# Designing a minibinder against a NIPSNAP domain-containing protein

The target is a NIPSNAP domain-containing protein from Micrococcales.

Target sequence: MIVEMTRFRVRPGAEERAAEWMNFLRSNPEAFRETLEPEQMYVETIFSEVLDSVMYLYWYSVQGEGRRSVLESEHWLDAKHLEFWRECIDPEFPPQELTPQVHMAPERVEAAMRPRG

Starting binder sequence: AGPVYLVPEEDVEEFARKLAEFLRERYGAEVDAEDLVELLREIRRRVVERYGEDIAVSISLERAVEINARRMVKRPSPERVRKILKAFIKRIS

A model of the two together, with the target as the first chain:
């Protein structure tokens, strides 16, 4: 089980499109959940902030091994996700990985974050 | 959903060698690095063709190895590694 948080920069001028992206994900919860299993994604949370007039998106994840890449997904929600990603994420800004320091959950929650078999 | 990462073209050979070394050291899997280069270049070519060059954010080679190693099941064999990568190629075709 891997816990990560990575910061990406939104392209200047794409802030409204990024807001539409987040609304799209929130508005399609069943489809979004369907994409999590192939990725072994137990938790996917996206945070946003505006700092000095620059928008950033933070991807927090708790994920298992043996996962498929989103690039190989045949799911329609991931197709739209990739369209938004291309339009919104600044490819010239290196992603900034935060170092996990402490991660804790109740034992019953951690037990659910295990691969079957 | 999730982040999109892609190794730059100029780094694919070194990425393949580091991945092969990781698989050998961690799992004892003797994967031919040249086979990996061929498959990884094909994946990159297909991704760029389908989604465009600017779809992905460049990442460090250490991060790329870690991400790709997570796709390997426990105790990968050379055949399983090739199968996983070929399946990826087929899905993005």
């Amino acid at each position: 089980m891997i816990v990560e948080m990575t910061r990406f920069r939104v392209r200047p001028g794409a802030e409204e499109r990024a807001a539409e992206w987040m609304n799209f994900l929130r508005s399609n919860p069943e489809a979004f959940r369907e994409t999590l299993e192939p990725e072994q994604m137990y938790v996917e949370t996206i945070f946003s902030e505006v700092l000095d007039s620059v928008m950033y998106l933070y991807w927090y994840s708790v994920q298992g091994e043996g996962r498929r890449s989103v690039l190989e997904s045949e799911h329609w929600l991931d197709a739209k996700h990739l369209e938004f990603w291309r339009e919104c994420i600044d490819p010239e800004f290196p992603p900034q990985e935060l170092t996990p320091q402490v991660h804790m959950a109740p034992e019953r929650v951690e037990a659910a974050m295990r691969p079957r078999g | 959903a999730g982040p999109v990462y892609l190794v730059p073209e100029e780094d694919v050979e070194e990425f393949a060698r580091k991945l092969a070394e990781f698989l050998r050291e961690r799992y004892g899997a003797e994967v031919d690095a040249e086979d990996l280069v061929e498959l990884l270049r094909e994946i990159r070519r297909r991704v760029v063709e389908r989604y465009g060059e600017d779809i992905a954010v460049s990442i460090s080679l250490e991060r790329a190895v870690e991400i790709n190693a997570r796709r390997m099941v426990k105790r990968p064999s050379p055949e399983r590694v090739r199968k996983i990568l070929k399946a990826f190629i087929k899905r993005i075709s």

All structures and binding effects here are computed, not measured, and may be mistaken.

## Round 1

What does changing the binder's arginine 63 to lysine do? In helix 3, Arg63 forms salt bridges with target Glu4 and Glu97 and rests against the latter.

Result: The substitution is predicted to be harmless but no improvement, so the starting design remains the template, the best design so far on which each round builds. Lys63 keeps these contacts, and binder Asp54 gains one with target Arg86. Positive charge probably matters more here than which group carries it.

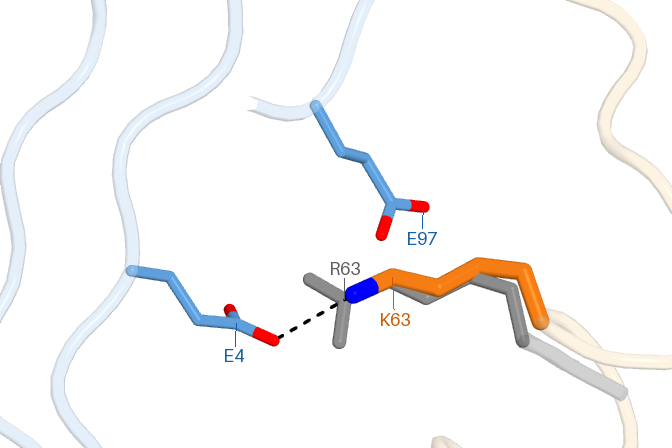
Arginine 63 to lysine, with the old side chain in gray, the new one in orange, and target Glu4 and Glu97 in blue. The close-ups each come from a single predicted structure, whose polar contacts are dashed; the text follows the consensus of the predictions, so the two can differ.

## Round 2

How does the binder respond to changing alanine 1 to tyrosine? This N-terminal residue lies against target Phe32 and His81 and makes backbone hydrogen bonds with Thr35, Glu39 and Asp78.

Result: The predicted effect is strongly negative. The variant cannot be placed reliably on the target, so its contacts are unknown. A plausible cause is that the ring is too bulky for the space holding the terminus.

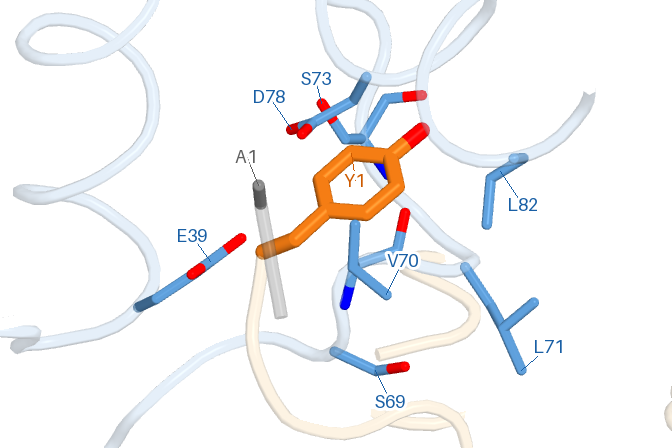
Alanine 1 to tyrosine, overlaid on the template's pose, with target residues including Glu39, Val70 and Asp78.

## Round 3

What follows from changing alanine 64 to valine? This residue in binder helix 3 has no consistent contact with the target.

Result: The change is computed to be highly unfavorable, and no dependable bound arrangement emerges. Contacts do not explain this. Valine branches close to the backbone and suits helices less well than alanine, so it may disturb the binder's own fold.

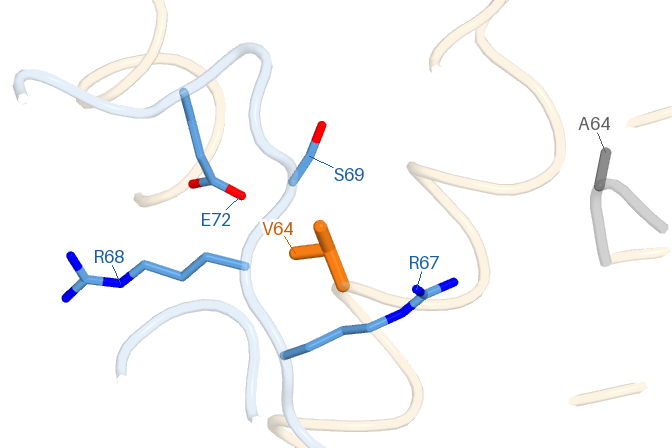
Alanine 64 to valine, overlaid on the template's pose, with target Arg67, Arg68, Ser69 and Glu72.

## Round 4

What happens on changing arginine 91 to glutamate? In binder helix 4, Arg91 leans on target Glu72 and forms a salt bridge with it, but also sits near the like charge of target Arg68.

Result: Reversing the charge is predicted to be very harmful. The binder's position becomes uncertain. Attraction to Glu72 probably turns into repulsion, outweighing any relief near Arg68.

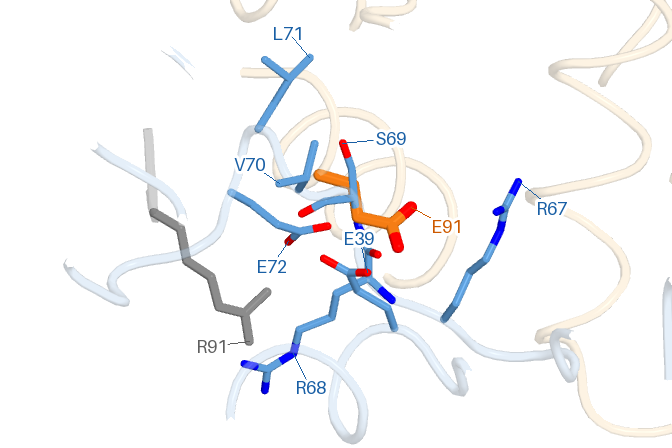
Arginine 91 to glutamate, overlaid on the template's pose, with target residues including Arg67, Arg68 and Glu72.

## Round 5

What about changing the binder's arginine 91 to histidine? A shorter, mostly neutral ring replaces the side chain that pairs with target Glu72 beside target Arg68.

Result: The predicted effect is negative, though less so than with glutamate. Again, the modelled placement is too doubtful to read contacts from. The milder penalty would fit losing a salt bridge without adding repulsion.

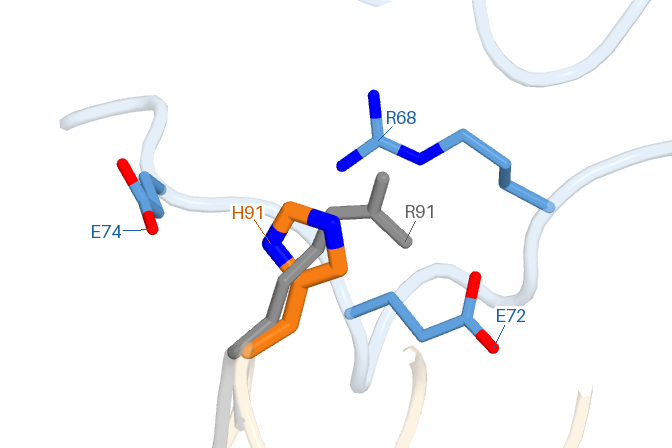
Arginine 91 to histidine, with target Arg68, Glu72 and Glu74.

## Round 6

What comes of changing tyrosine 51 to phenylalanine? In binder helix 2, Tyr51 sits against target Leu71 and Leu82 and makes a backbone hydrogen bond with Arg86.

Result: The substitution is computed to be neutral and is not carried forward. Phe51 preserves the same interactions, suggesting that the ring and backbone do the work and the hydroxyl adds little.

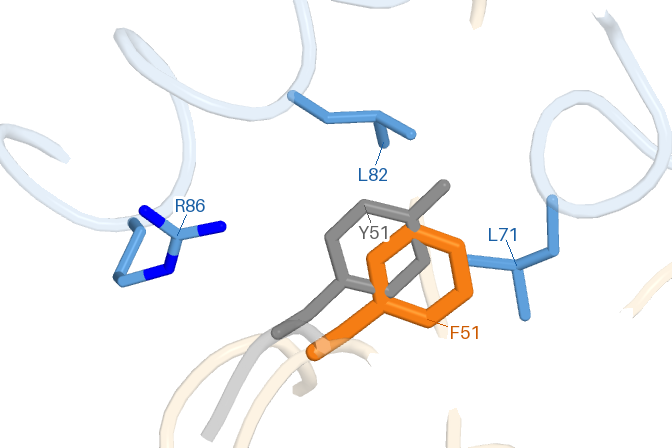
Tyrosine 51 to phenylalanine, with target Leu71, Leu82 and Arg86.

## Round 7

How does changing methionine 72 to phenylalanine affect the design? Met72 lies in the binder loop after helix 3 and makes no lasting target contact.

Result: The predicted effect is strongly positive, and this variant becomes the template. Phe72 only grazes target Glu65 and Gly66, but nearby binder Arg70 now settles against target Arg67, with a hydrogen bond between their backbones. The benefit may therefore be indirect, with the stiffer ring steadying this stretch of binder alongside the target loop.

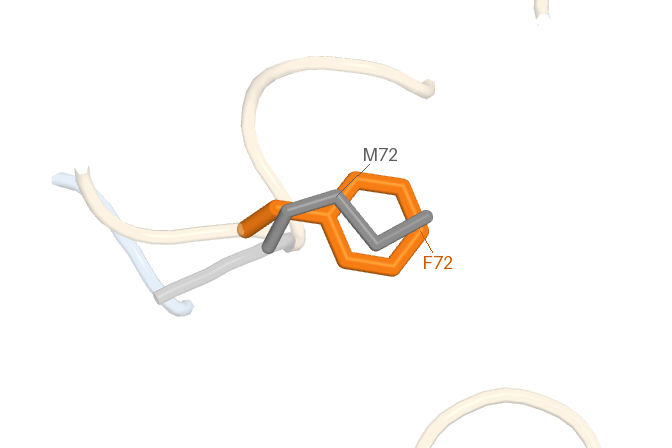
Methionine 72 to phenylalanine, with no target residue near enough to be drawn.

## Round 8

What does changing the binder's alanine 1 to methionine bring? A long, flexible side chain replaces the methyl beside target Phe32 and His81, where backbone hydrogen bonds reach Thr35, Glu39 and Asp78.

Result: It is computed to be unfavorable. Met1 keeps those interactions and also reaches target Leu25, Glu44 and Trp59. Elsewhere, binder Arg70 loses its hold on target Arg67, while binder Arg91 trades contact with target Arg68 for a salt bridge to Glu74. Accommodating the extra bulk may shift the binder at a cost the added contacts cannot repay.

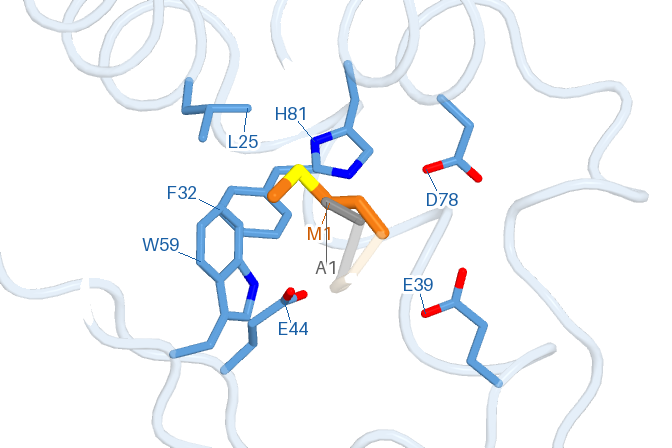
Alanine 1 to methionine, with target residues including Leu25, Phe32, Trp59 and His81.

## Round 9

What is the effect of changing isoleucine 92 to valine? In the template, this residue of binder helix 4 touches target Glu72.

Result: The substitution is predicted to be harmless, with no gain, so isoleucine stays. Val92 still meets Glu72, which suggests that isoleucine's extra carbon is dispensable.

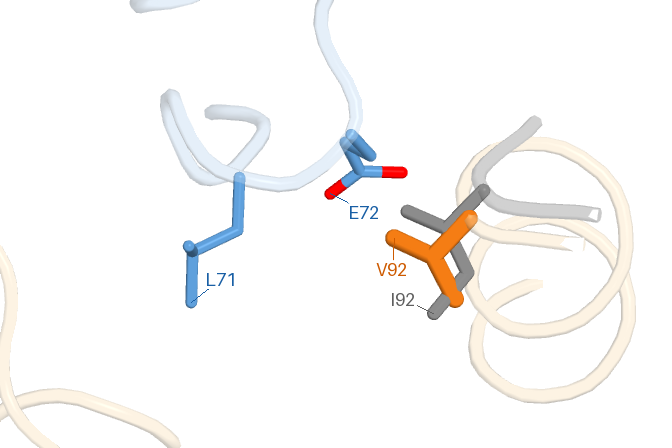
Isoleucine 92 to valine, with target Leu71 and Glu72.

## Round 10

How does the design fare on changing glycine 2 to tryptophan? Gly2, in the binder's N-terminal loop, makes backbone hydrogen bonds with target Glu44 and His81.

Result: This is predicted to be harmful. Trp2 lies against target Thr6, Phe8, Trp59 and Trp85 but gives up glycine's hydrogen bonds. Binder Ala1 takes them over and leaves target Phe32, Thr35 and Glu39. The terminus appears to slide partly out of its site, and the new aromatic contacts seem not to compensate.

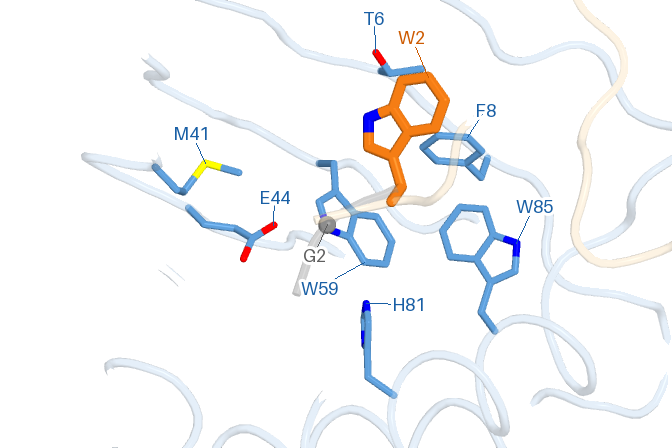
Glycine 2 to tryptophan, with target residues including Thr6, Phe8, Trp59 and Trp85.

## Round 11

What does changing the binder's alanine 1 to glycine do? It removes the methyl that meets target Phe32 and His81 from a residue hydrogen bonded to target Thr35, Glu39 and Asp78.

Result: The change is computed to be strongly unfavorable. Gly1 retains only the bond to Asp78, and binder Arg70 no longer rests on target Arg67. The methyl probably seats the terminus for hydrogen bonding. Together with tyrosine and methionine, this points to a site best matched by alanine's size.

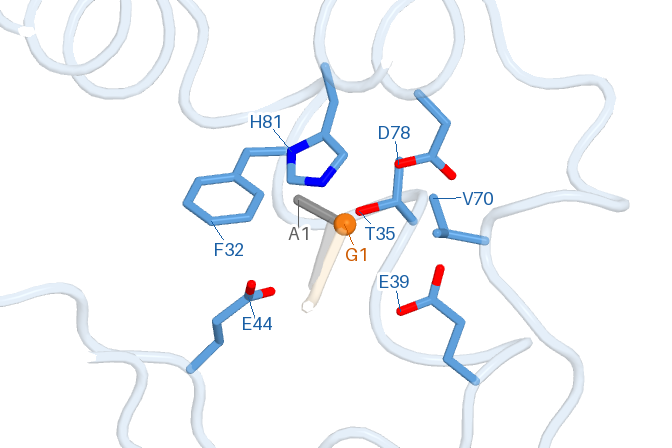
Alanine 1 to glycine, with target residues including Phe32, Thr35, Glu39, Asp78 and His81.

## Round 12

What follows from changing the binder's glycine 2 to aspartate? This adds a short acidic side chain where backbone hydrogen bonds engage target Glu44 and His81.

Result: The predicted effect is large and negative. Asp2 forms a salt bridge with target Arg67, touches Met41 and Val70, and keeps the His81 bond. However, it loses the Glu44 bond and approaches negatively charged target Glu39. As with tryptophan, a side chain here seems to disrupt the backbone's fit, and repulsion may add to the cost.

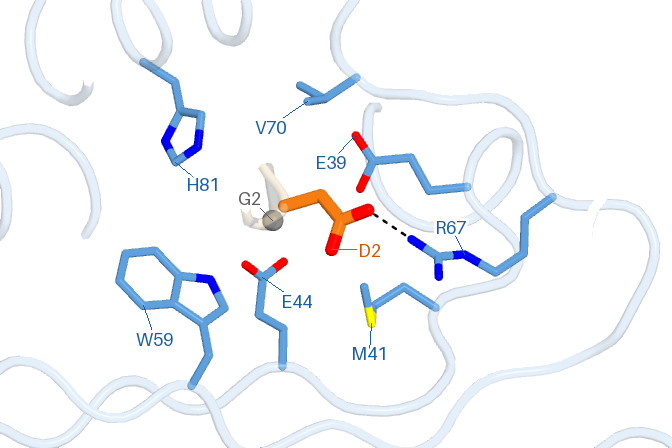
Glycine 2 to aspartate, with target residues including Glu39, Glu44, Arg67 and His81.

## Round 13

What comes of changing valine 47 to isoleucine? Val47, in binder helix 2, makes a hydrophobic contact with target Leu71.

Result: The substitution is computed to be unfavorable. Ile47 still touches Leu71, but binder Ile55 and Val57 lose contact with target Arg86 and Phe8, respectively. The backbone bond between binder Arg70 and target Arg67 also disappears. The added carbon may wedge closely fitted surfaces apart.

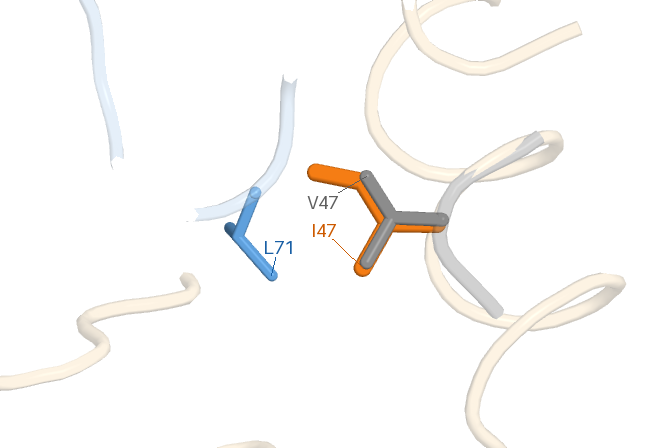
Valine 47 to isoleucine, with target Leu71.

## Round 14

What happens on changing phenylalanine 15 to valine? Phe15 belongs to binder helix 1 and has no persistent contact with the target.

Result: This is predicted to be helpful, and Val15 joins Phe72 in the template. Valine does not engage the target either. Binder Asp54 gains a salt bridge to target Arg86, while binder Tyr5 loses contact with target Pro95. A smaller side chain might let the binder's helices settle differently, though the contacts do not establish a cause.

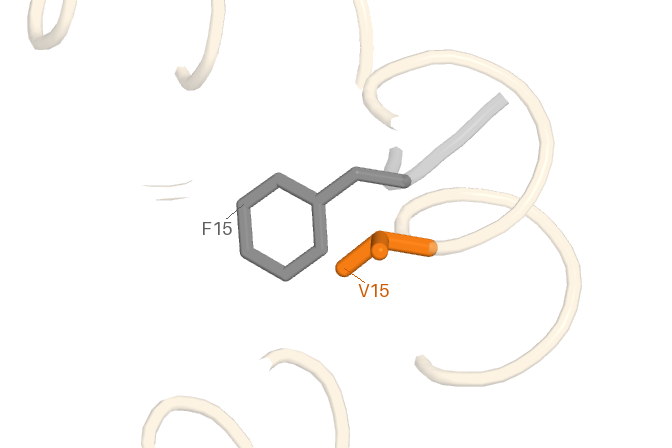
Phenylalanine 15 to valine, with no target residue close enough to show.

## Round 15

How does the binder respond to changing phenylalanine 22 to tyrosine? This adds a hydroxyl to another helix 1 residue without a regular partner on the target.

Result: The change is computed to be favorable and enters the template. Tyr22 makes no stable target contact, so the interface offers no explanation. An effect within the binder's own fold is possible.

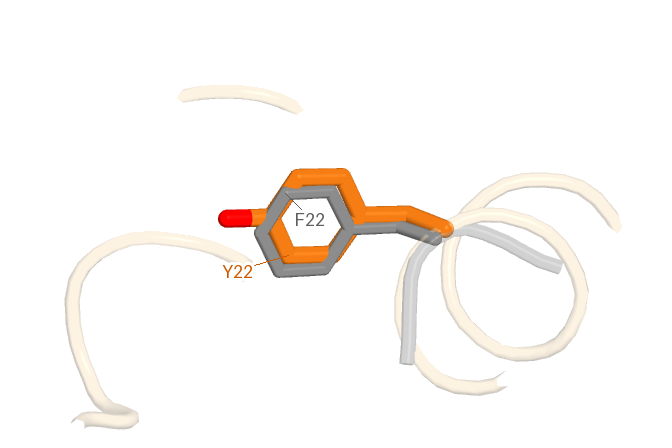
Phenylalanine 22 to tyrosine, with no target residue within drawing range.

## Round 16

What is the effect of changing the binder's arginine 91 to aspartate? In the current template, Arg91 lies against target Arg68 and Glu72, forming a salt bridge with the latter.

Result: It is predicted to be very harmful. Asp91 loses these contacts and sits near the like charge of target Glu74, while binder Arg70 loses its backbone bond to target Arg67. Glutamate, histidine and aspartate all suggest that this position needs a long, positive side chain.

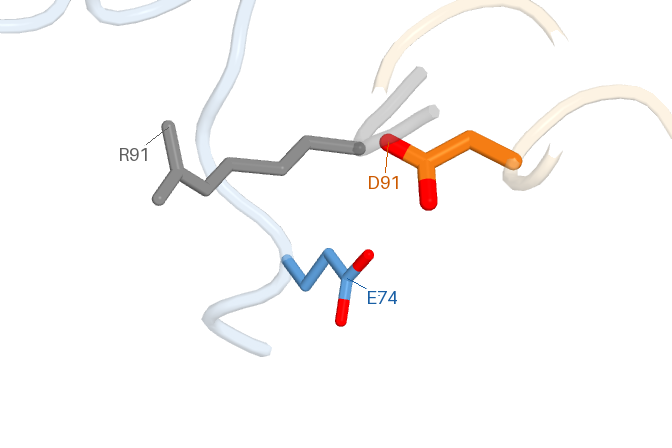
Arginine 91 to aspartate, with the template overlaid on the variant's pose and target Glu74 shown.

## Which design comes out best?

The best design combines methionine 72 to phenylalanine, phenylalanine 15 to valine and phenylalanine 22 to tyrosine. Relative to the start, the predicted effect is strongly positive, and the interface is modelled with confidence.

Final binder sequence: AGPVYLVPEEDVEEVARKLAEYLRERYGAEVDAEDLVELLREIRRRVVERYGEDIAVSISLERAVEINARRFVKRPSPERVRKILKAFIKRIS

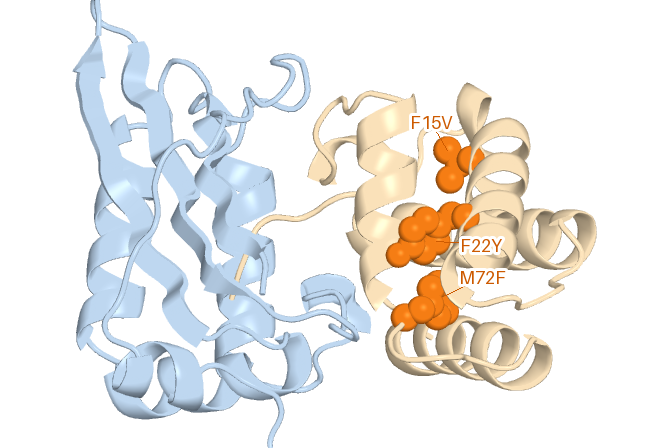
The final complex, with the target in pale blue, the binder in pale orange and the side chains that differ from the start as orange spheres.

## What does this target want from a binder?

The predictions favor a compact N-terminus. Binder Ala1 fits against target Phe32 and His81 and hydrogen bonds with Thr35, Gly2's backbone partners being target Glu44 and His81; Ala1 also bonds with target Glu39 and Asp78. Binder Pro3, Val4 and Tyr5 then cover a nonpolar surface formed by target Phe8, Trp59, Leu71 and Trp85.

Hydrophobic contact continues with binder Val47, Phe88 and an aromatic ring at 51 around target Leu71. Binder Ile55 meets target Leu82, and binder Val57 and Ile59 meet target Pro95. Of these positions, only 47 and 51 are tested by substitution.

Among charged residues, the models favor arginine or lysine at binder position 63 for target Glu4 and Glu97, and arginine at 91 for target Glu72. They also pair binder Asp54 with target Arg11 and Arg86, and align binder Arg70 with the backbone of target Gly66 and Arg67.

The predictions argue against resizing binder Ala1, adding a side chain at 2, enlarging Val47, placing valine at 64 or removing the positive charge at 91. They favor preserving the existing interface while adjusting residues with little or no target contact, as with binder Val15, Tyr22 and Phe72.